A proline sits at the head of a helix on our target, a Mov34/MPN/PAD-1 family protein from Sneathiella, offering a small, rigid, nonpolar surface to bind against. We approach it with a 63-residue minibinder. The structures are all computed, and so is every verdict on whether a change strengthens, weakens or preserves binding.

Here is the target: MIKLVLQDRDLAALADHAAACWPEEACALLVGQEGPGGERRVLRVEVSRNIAEDRTRFFEIDPGLRIRLERELRGQEHCIIGVWHSHPGGPAAPSDADARMVIERQFIWLISAVQDGKVVETNAFSPSPTYGFDPTTLTIITGD

And here is the starting binder: MLYVFKIGKEDDVEIYLYIHDGKLRVYYASDEKGLFYVELPANPDNLNEKIAKGIAMVIEKAR

That proline is the target's P63. Its helix continues through G64 and I67 to R71, with R74 just beyond and the acidic E60 in the preceding loop. The binder lays its strands across this stretch, while its N-terminal loop reaches toward the target's M101 and I103. Every edit is on the binder, and each candidate is compared with the best design so far, which we call the reference.

We begin with F5→Y and Y16→W. Should these be adopted, the target is predicted to be held more tightly. Position 5 has no steady contact either way. On the second strand, Y16 lies against the target's I67 and hydrogen-bonds to R74; tryptophan gives up that bond but covers both I67 and E70. The broader ring plausibly helps, though the edits are not tested apart. Both enter the reference.

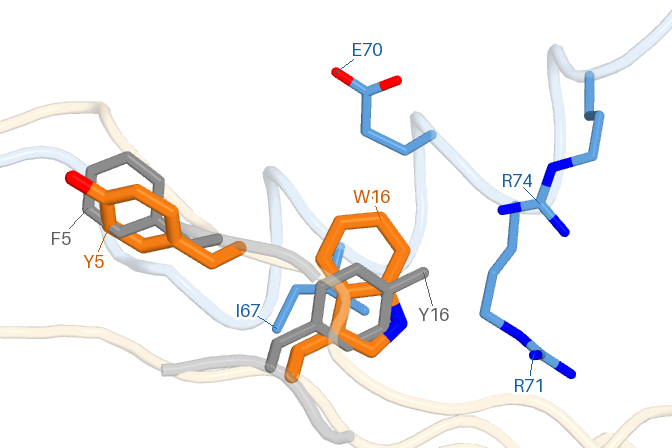
Y16→W and F5→Y with the target's I67, E70, R71 and R74, old side chains in gray, new ones in orange and target residues in blue. These views use one predicted model apiece and draw its polar contacts as dashes; the discussion ignores those that don't recur across predictions.

V4→P with H20→R may leave the binder about as potent as the reference, by prediction. Proline rests on the target's P63, R66 and I67, just as valine does. Arginine trades histidine's hydrogen bond to the target's E60 for a salt bridge, with no evident net gain. The reference stands.

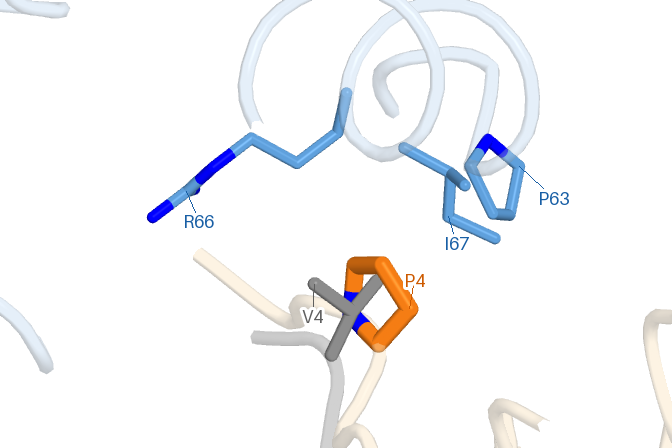
V4→P beside the target's P63, R66 and I67.

Next, Y18→I with A29→Q: computed affinity falls sharply. In the reference, Y18 hydrogen-bonds to the target's E60 and lies against E60 and P63, while A29 touches R71. Isoleucine cannot make that bond, and glutamine needs more room than alanine. This candidate has no reliable pose, so those explanations remain guesses.

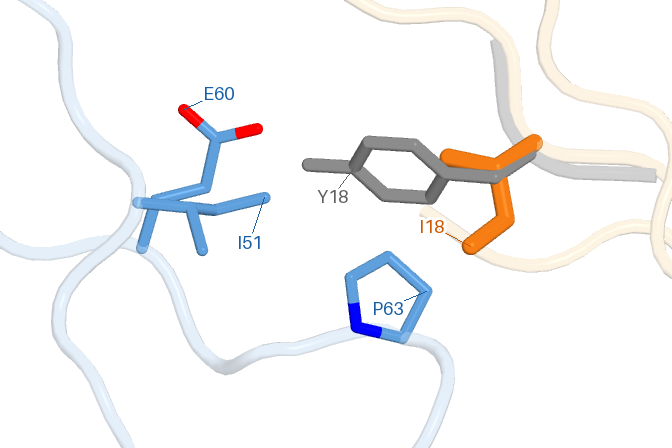
Y18→I overlaid on the reference pose, with the target's I51, E60 and P63.

Should we take L2→P together with V4→P, the model expects a tighter hold. P4 keeps valine's contacts, and P2 grazes the target's M101 and I103 where leucine has no steady partner. The binder's H20 loses its hydrogen bond to E60, but its M1 gains contact with the target's I61 and V83 and a backbone hydrogen bond to M101. Prolines restrict the backbone, so they may be steadying the loop and seating M1. We keep both.

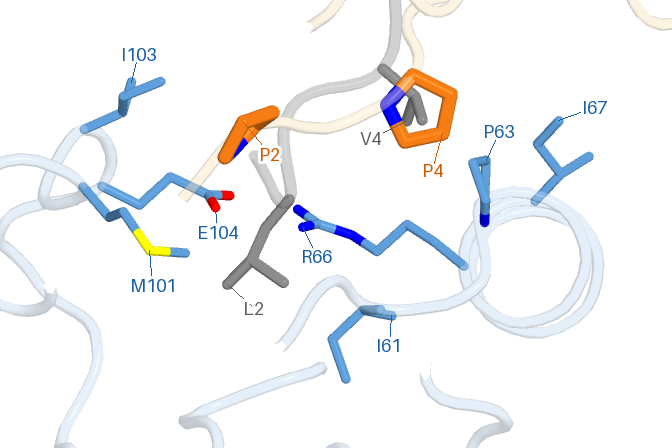
L2→P and V4→P among the target's I61, P63, R66, I67, M101 and I103.

Y18→R with Y27→M may render the binder far less potent, according to the prediction. The binder's Y27, on the third strand, covers the target's P63, G64 and I67, and Y18 also leans on P63. Flexible chains probably replace these flat rings poorly, although no dependable pose emerges to show it.

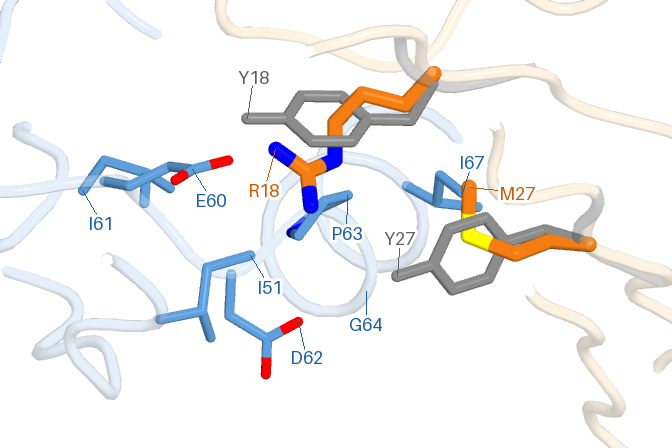
Y18→R and Y27→M overlaid on the reference pose, near the target's E60, P63, G64 and I67.

Now H20→L and D21→M: predicted affinity decreases. Histidine sits against the target's E60, whereas leucine only brushes E60 and I51. Methionine removes an acid from near the target's E53 but finds no steady partner. Nonpolar side chains seem a poor match for this acidic edge.

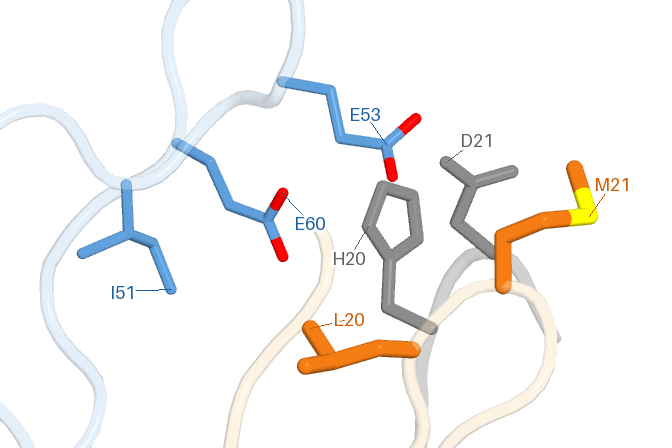
H20→L and D21→M near the target's I51, E53 and E60.

Should Y18→K and Y27→F go in, the predicted grip is much weaker. Lysine forms a salt bridge with the target's E60 but leaves P63, and phenylalanine keeps P63 and I67 but loses G64. The binder's M1 also slips away from the target's I61, V83 and M101. Pairing charges apparently does not make up for the disturbed packing.

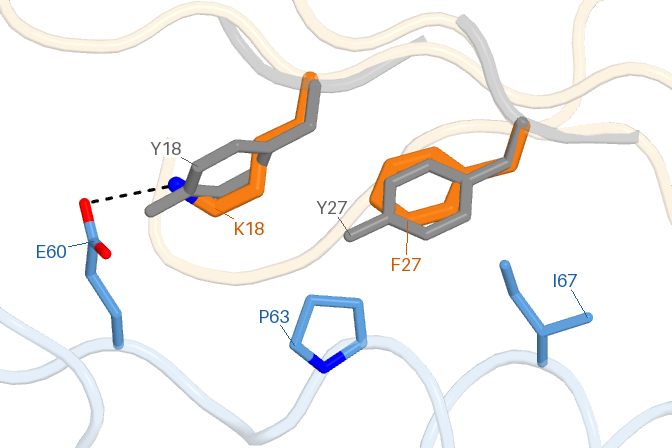
Y18→K and Y27→F with the target's E60, P63 and I67, the earlier binder overlaid on the new pose.

M1→Y with R25→E may make the binder much less potent in the model. Methionine nestles among the target's I61, V83 and F107, with its backbone bonded to M101; tyrosine merely skims M101, V102 and I103. Position 25 is marginal before and after, though the binder's Y27 loses the target's G64. A likely reading is that the nonpolar recess accepts a slim, flexible chain more readily than a rigid ring.

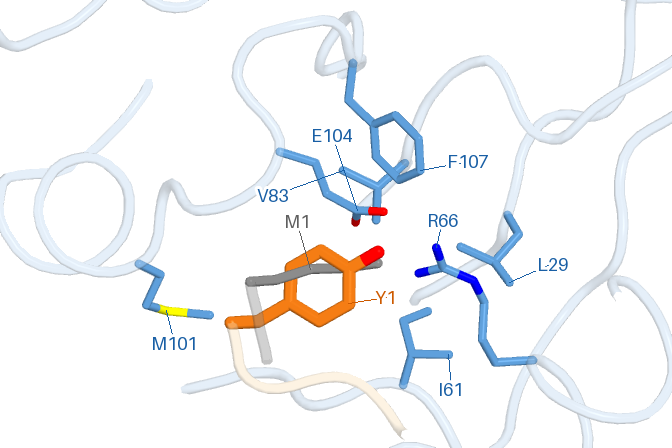
M1→Y with the target's L29, I61, V83, M101 and F107.

For R25→Y with L35→E, modelled affinity drops. Position 25 goes from glancing contact to nothing steady. On the fourth strand, L35 covers the target's G64, I67 and R68, while glutamate retains only R68. Trading nonpolar cover on the helix for a charge may be the cost.

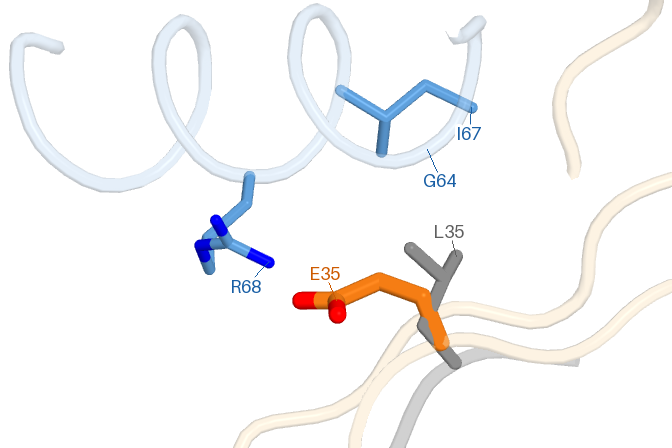
L35→E beside the target's G64, I67 and R68.

Should P4→W and Y27→I be adopted, we expect a far weaker hold. Both original residues lie on the target's P63 and I67. Tryptophan may crowd a spot that suits valine or proline, and isoleucine lacks tyrosine's flat face, but the pose is too uncertain to tell us which matters.

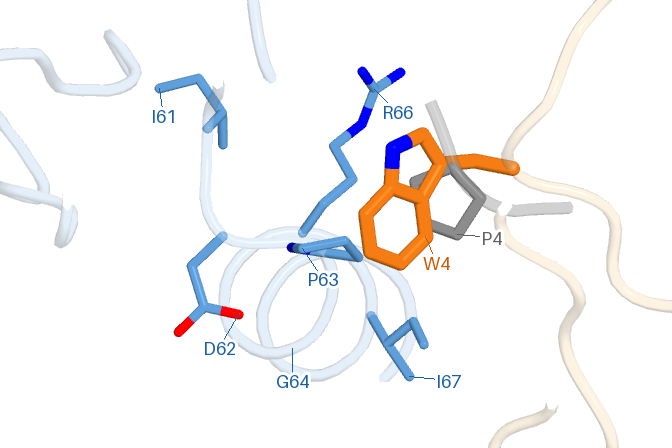
P4→W overlaid on the reference pose, with the target's P63, R66 and I67.

Y3→R with K6→L may render the binder more potent, the prediction says. Tyrosine rests on the target's I103 and E104; arginine instead lies along R66, despite their shared charge, and forms a salt bridge with E70. Leucine removes a positive charge near the target's R74, which it hardly touches. Meanwhile the binder's M1 adds the target's L29 and W109 and a backbone hydrogen bond to E104. Better charge matching and a better seated M1 could both contribute. Both edits join the reference.

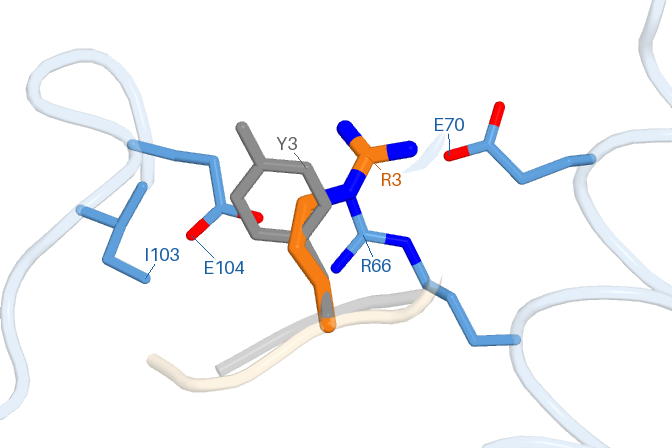
Y3→R with the target's R66, E70, I103 and E104.

Then H20→R with P44→K: computed affinity roughly matches the reference. Position 44 makes no steady contact in either form. R20 again forms a salt bridge with the target's E60, but the binder's K23 loses its own, so one partner may simply replace another. We keep neither edit.

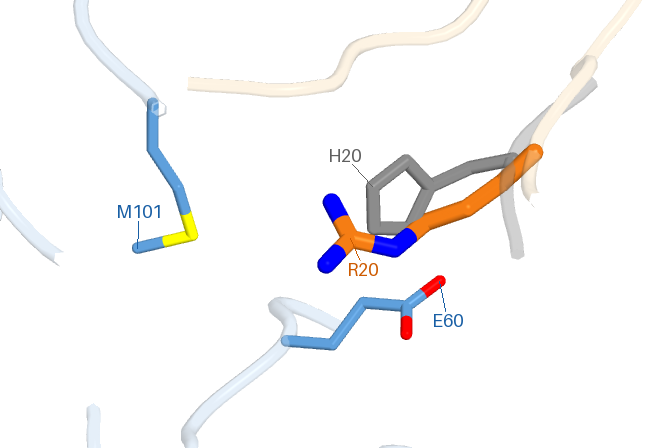
H20→R with the target's E60 and M101.

Should P4→T and W16→A be made, the target is predicted to be held far more weakly. P4 and W16 both lie on the target's I67. Alanine removes the large ring, and threonine brings a polar group and a freer backbone. Lost nonpolar cover is a reasonable suspicion, with no trustworthy pose to confirm it.

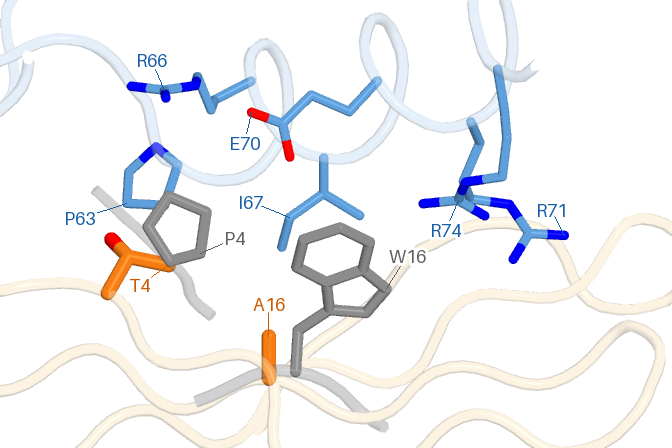
P4→T and W16→A with the target's P63, R66, I67 and E70.

R3→Q with A29→S may lower the binder's predicted potency. Glutamine hydrogen-bonds to the target's R66, and serine adds a hydrogen bond to R71. Yet the salt bridge to E70 goes, and the binder's M1 loses the target's L29 and W109. The new bonds seem not to repay those losses.

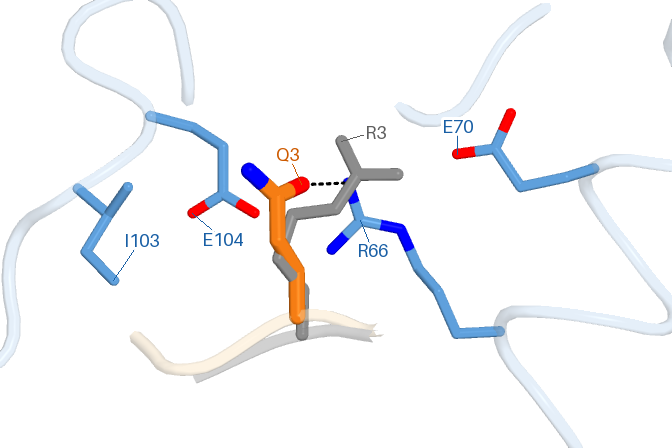
R3→Q with the target's R66, E70, I103 and E104.

With P2→Y and Y27→H, modelled affinity is reduced. Proline sits against the target's M101, which tyrosine only grazes, and the smaller histidine keeps P63 and I67 but misses G64. The binder's M1 also loses its backbone bond to the target's E104, and K23 its salt bridge to E60. A looser loop or thinner helix cover could be responsible.

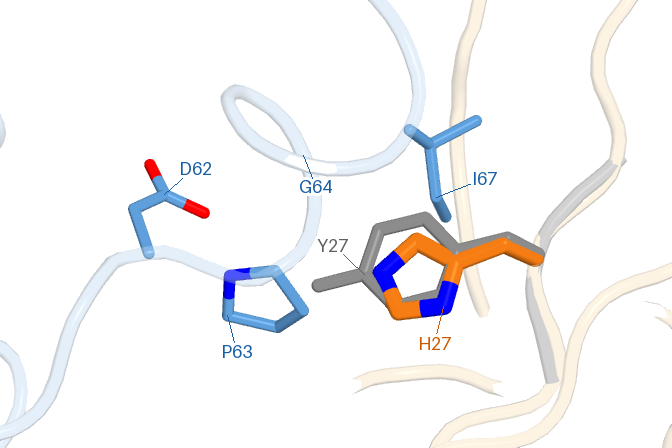
Y27→H beside the target's D62, P63, G64 and I67.

Should R3→M and H20→S be adopted, the computed hold weakens greatly. Methionine leaves the target's R66 and E70 for E104, and serine hydrogen-bonds to E60 without histidine's packing. The binder's M1 loses the target's L29, V83 and E104 while picking up F59. Again replacing R3 coincides with a shifted M1, suggesting that arginine helps position the loop.

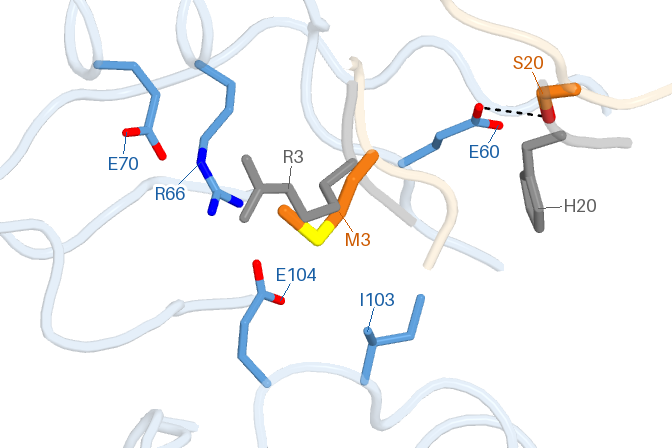
R3→M and H20→S with the target's E60, R66, E70 and E104.

E14→D with S30→G may leave predicted potency about equal. The shorter acid preserves the salt bridges to the target's R71 and R74, and position 30 barely reaches R71 either way. The binder's R3 switches its salt bridge from the target's E70 to E104, with little net effect. The reference stays.

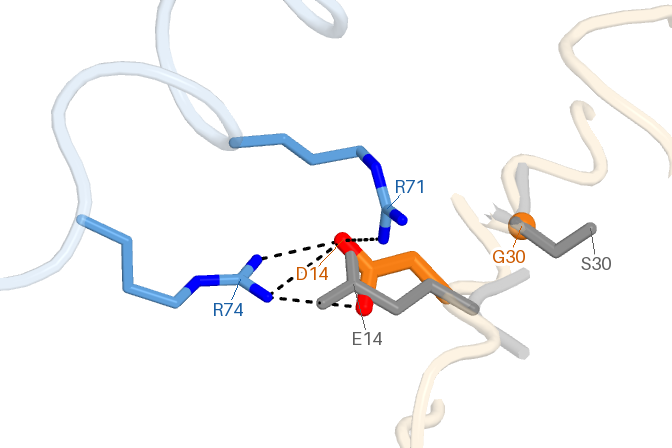
E14→D and S30→G with the target's R71 and R74.

The best design, then, carries L2→P, Y3→R, V4→P, F5→Y, K6→L and Y16→W. It has a confidently modelled interface and is predicted to bind far better than the start.

Its sequence is: MPRPYLIGKEDDVEIWLYIHDGKLRVYYASDEKGLFYVELPANPDNLNEKIAKGIAMVIEKAR

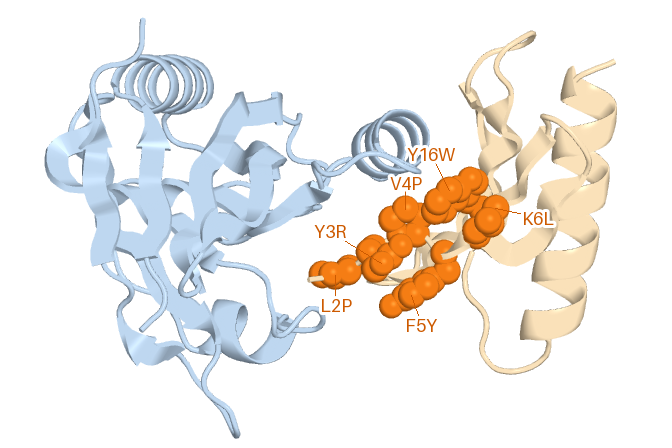
The final complex, with the target pale blue, the binder pale orange and side chains that differ from the start as orange spheres.

So what does this target want? The edits come in pairs, which makes single positions hard to judge, but the predictions favor broad nonpolar cover on its P63, G64 and I67. The binder supplies that with tyrosines at 18 and 27, tryptophan at 16, leucine at 35 and a compact residue at 4.

They also favor methionine at binder position 1, tucked among the target's L29, I61, V83 and W109, followed by proline at 2 and arginine at 3, within reach of the target's acids. Around the edges, they suggest an acid of either length at binder position 14 for the target's R71 and R74, no positive charge at 6, and histidine or arginine at 20 for the target's E60.

The predictions argue against bulky rings at binder positions 1, 2 and 4, against removing the rings at 16, 18 and 27, and against giving up close packing for an extra hydrogen bond or salt bridge.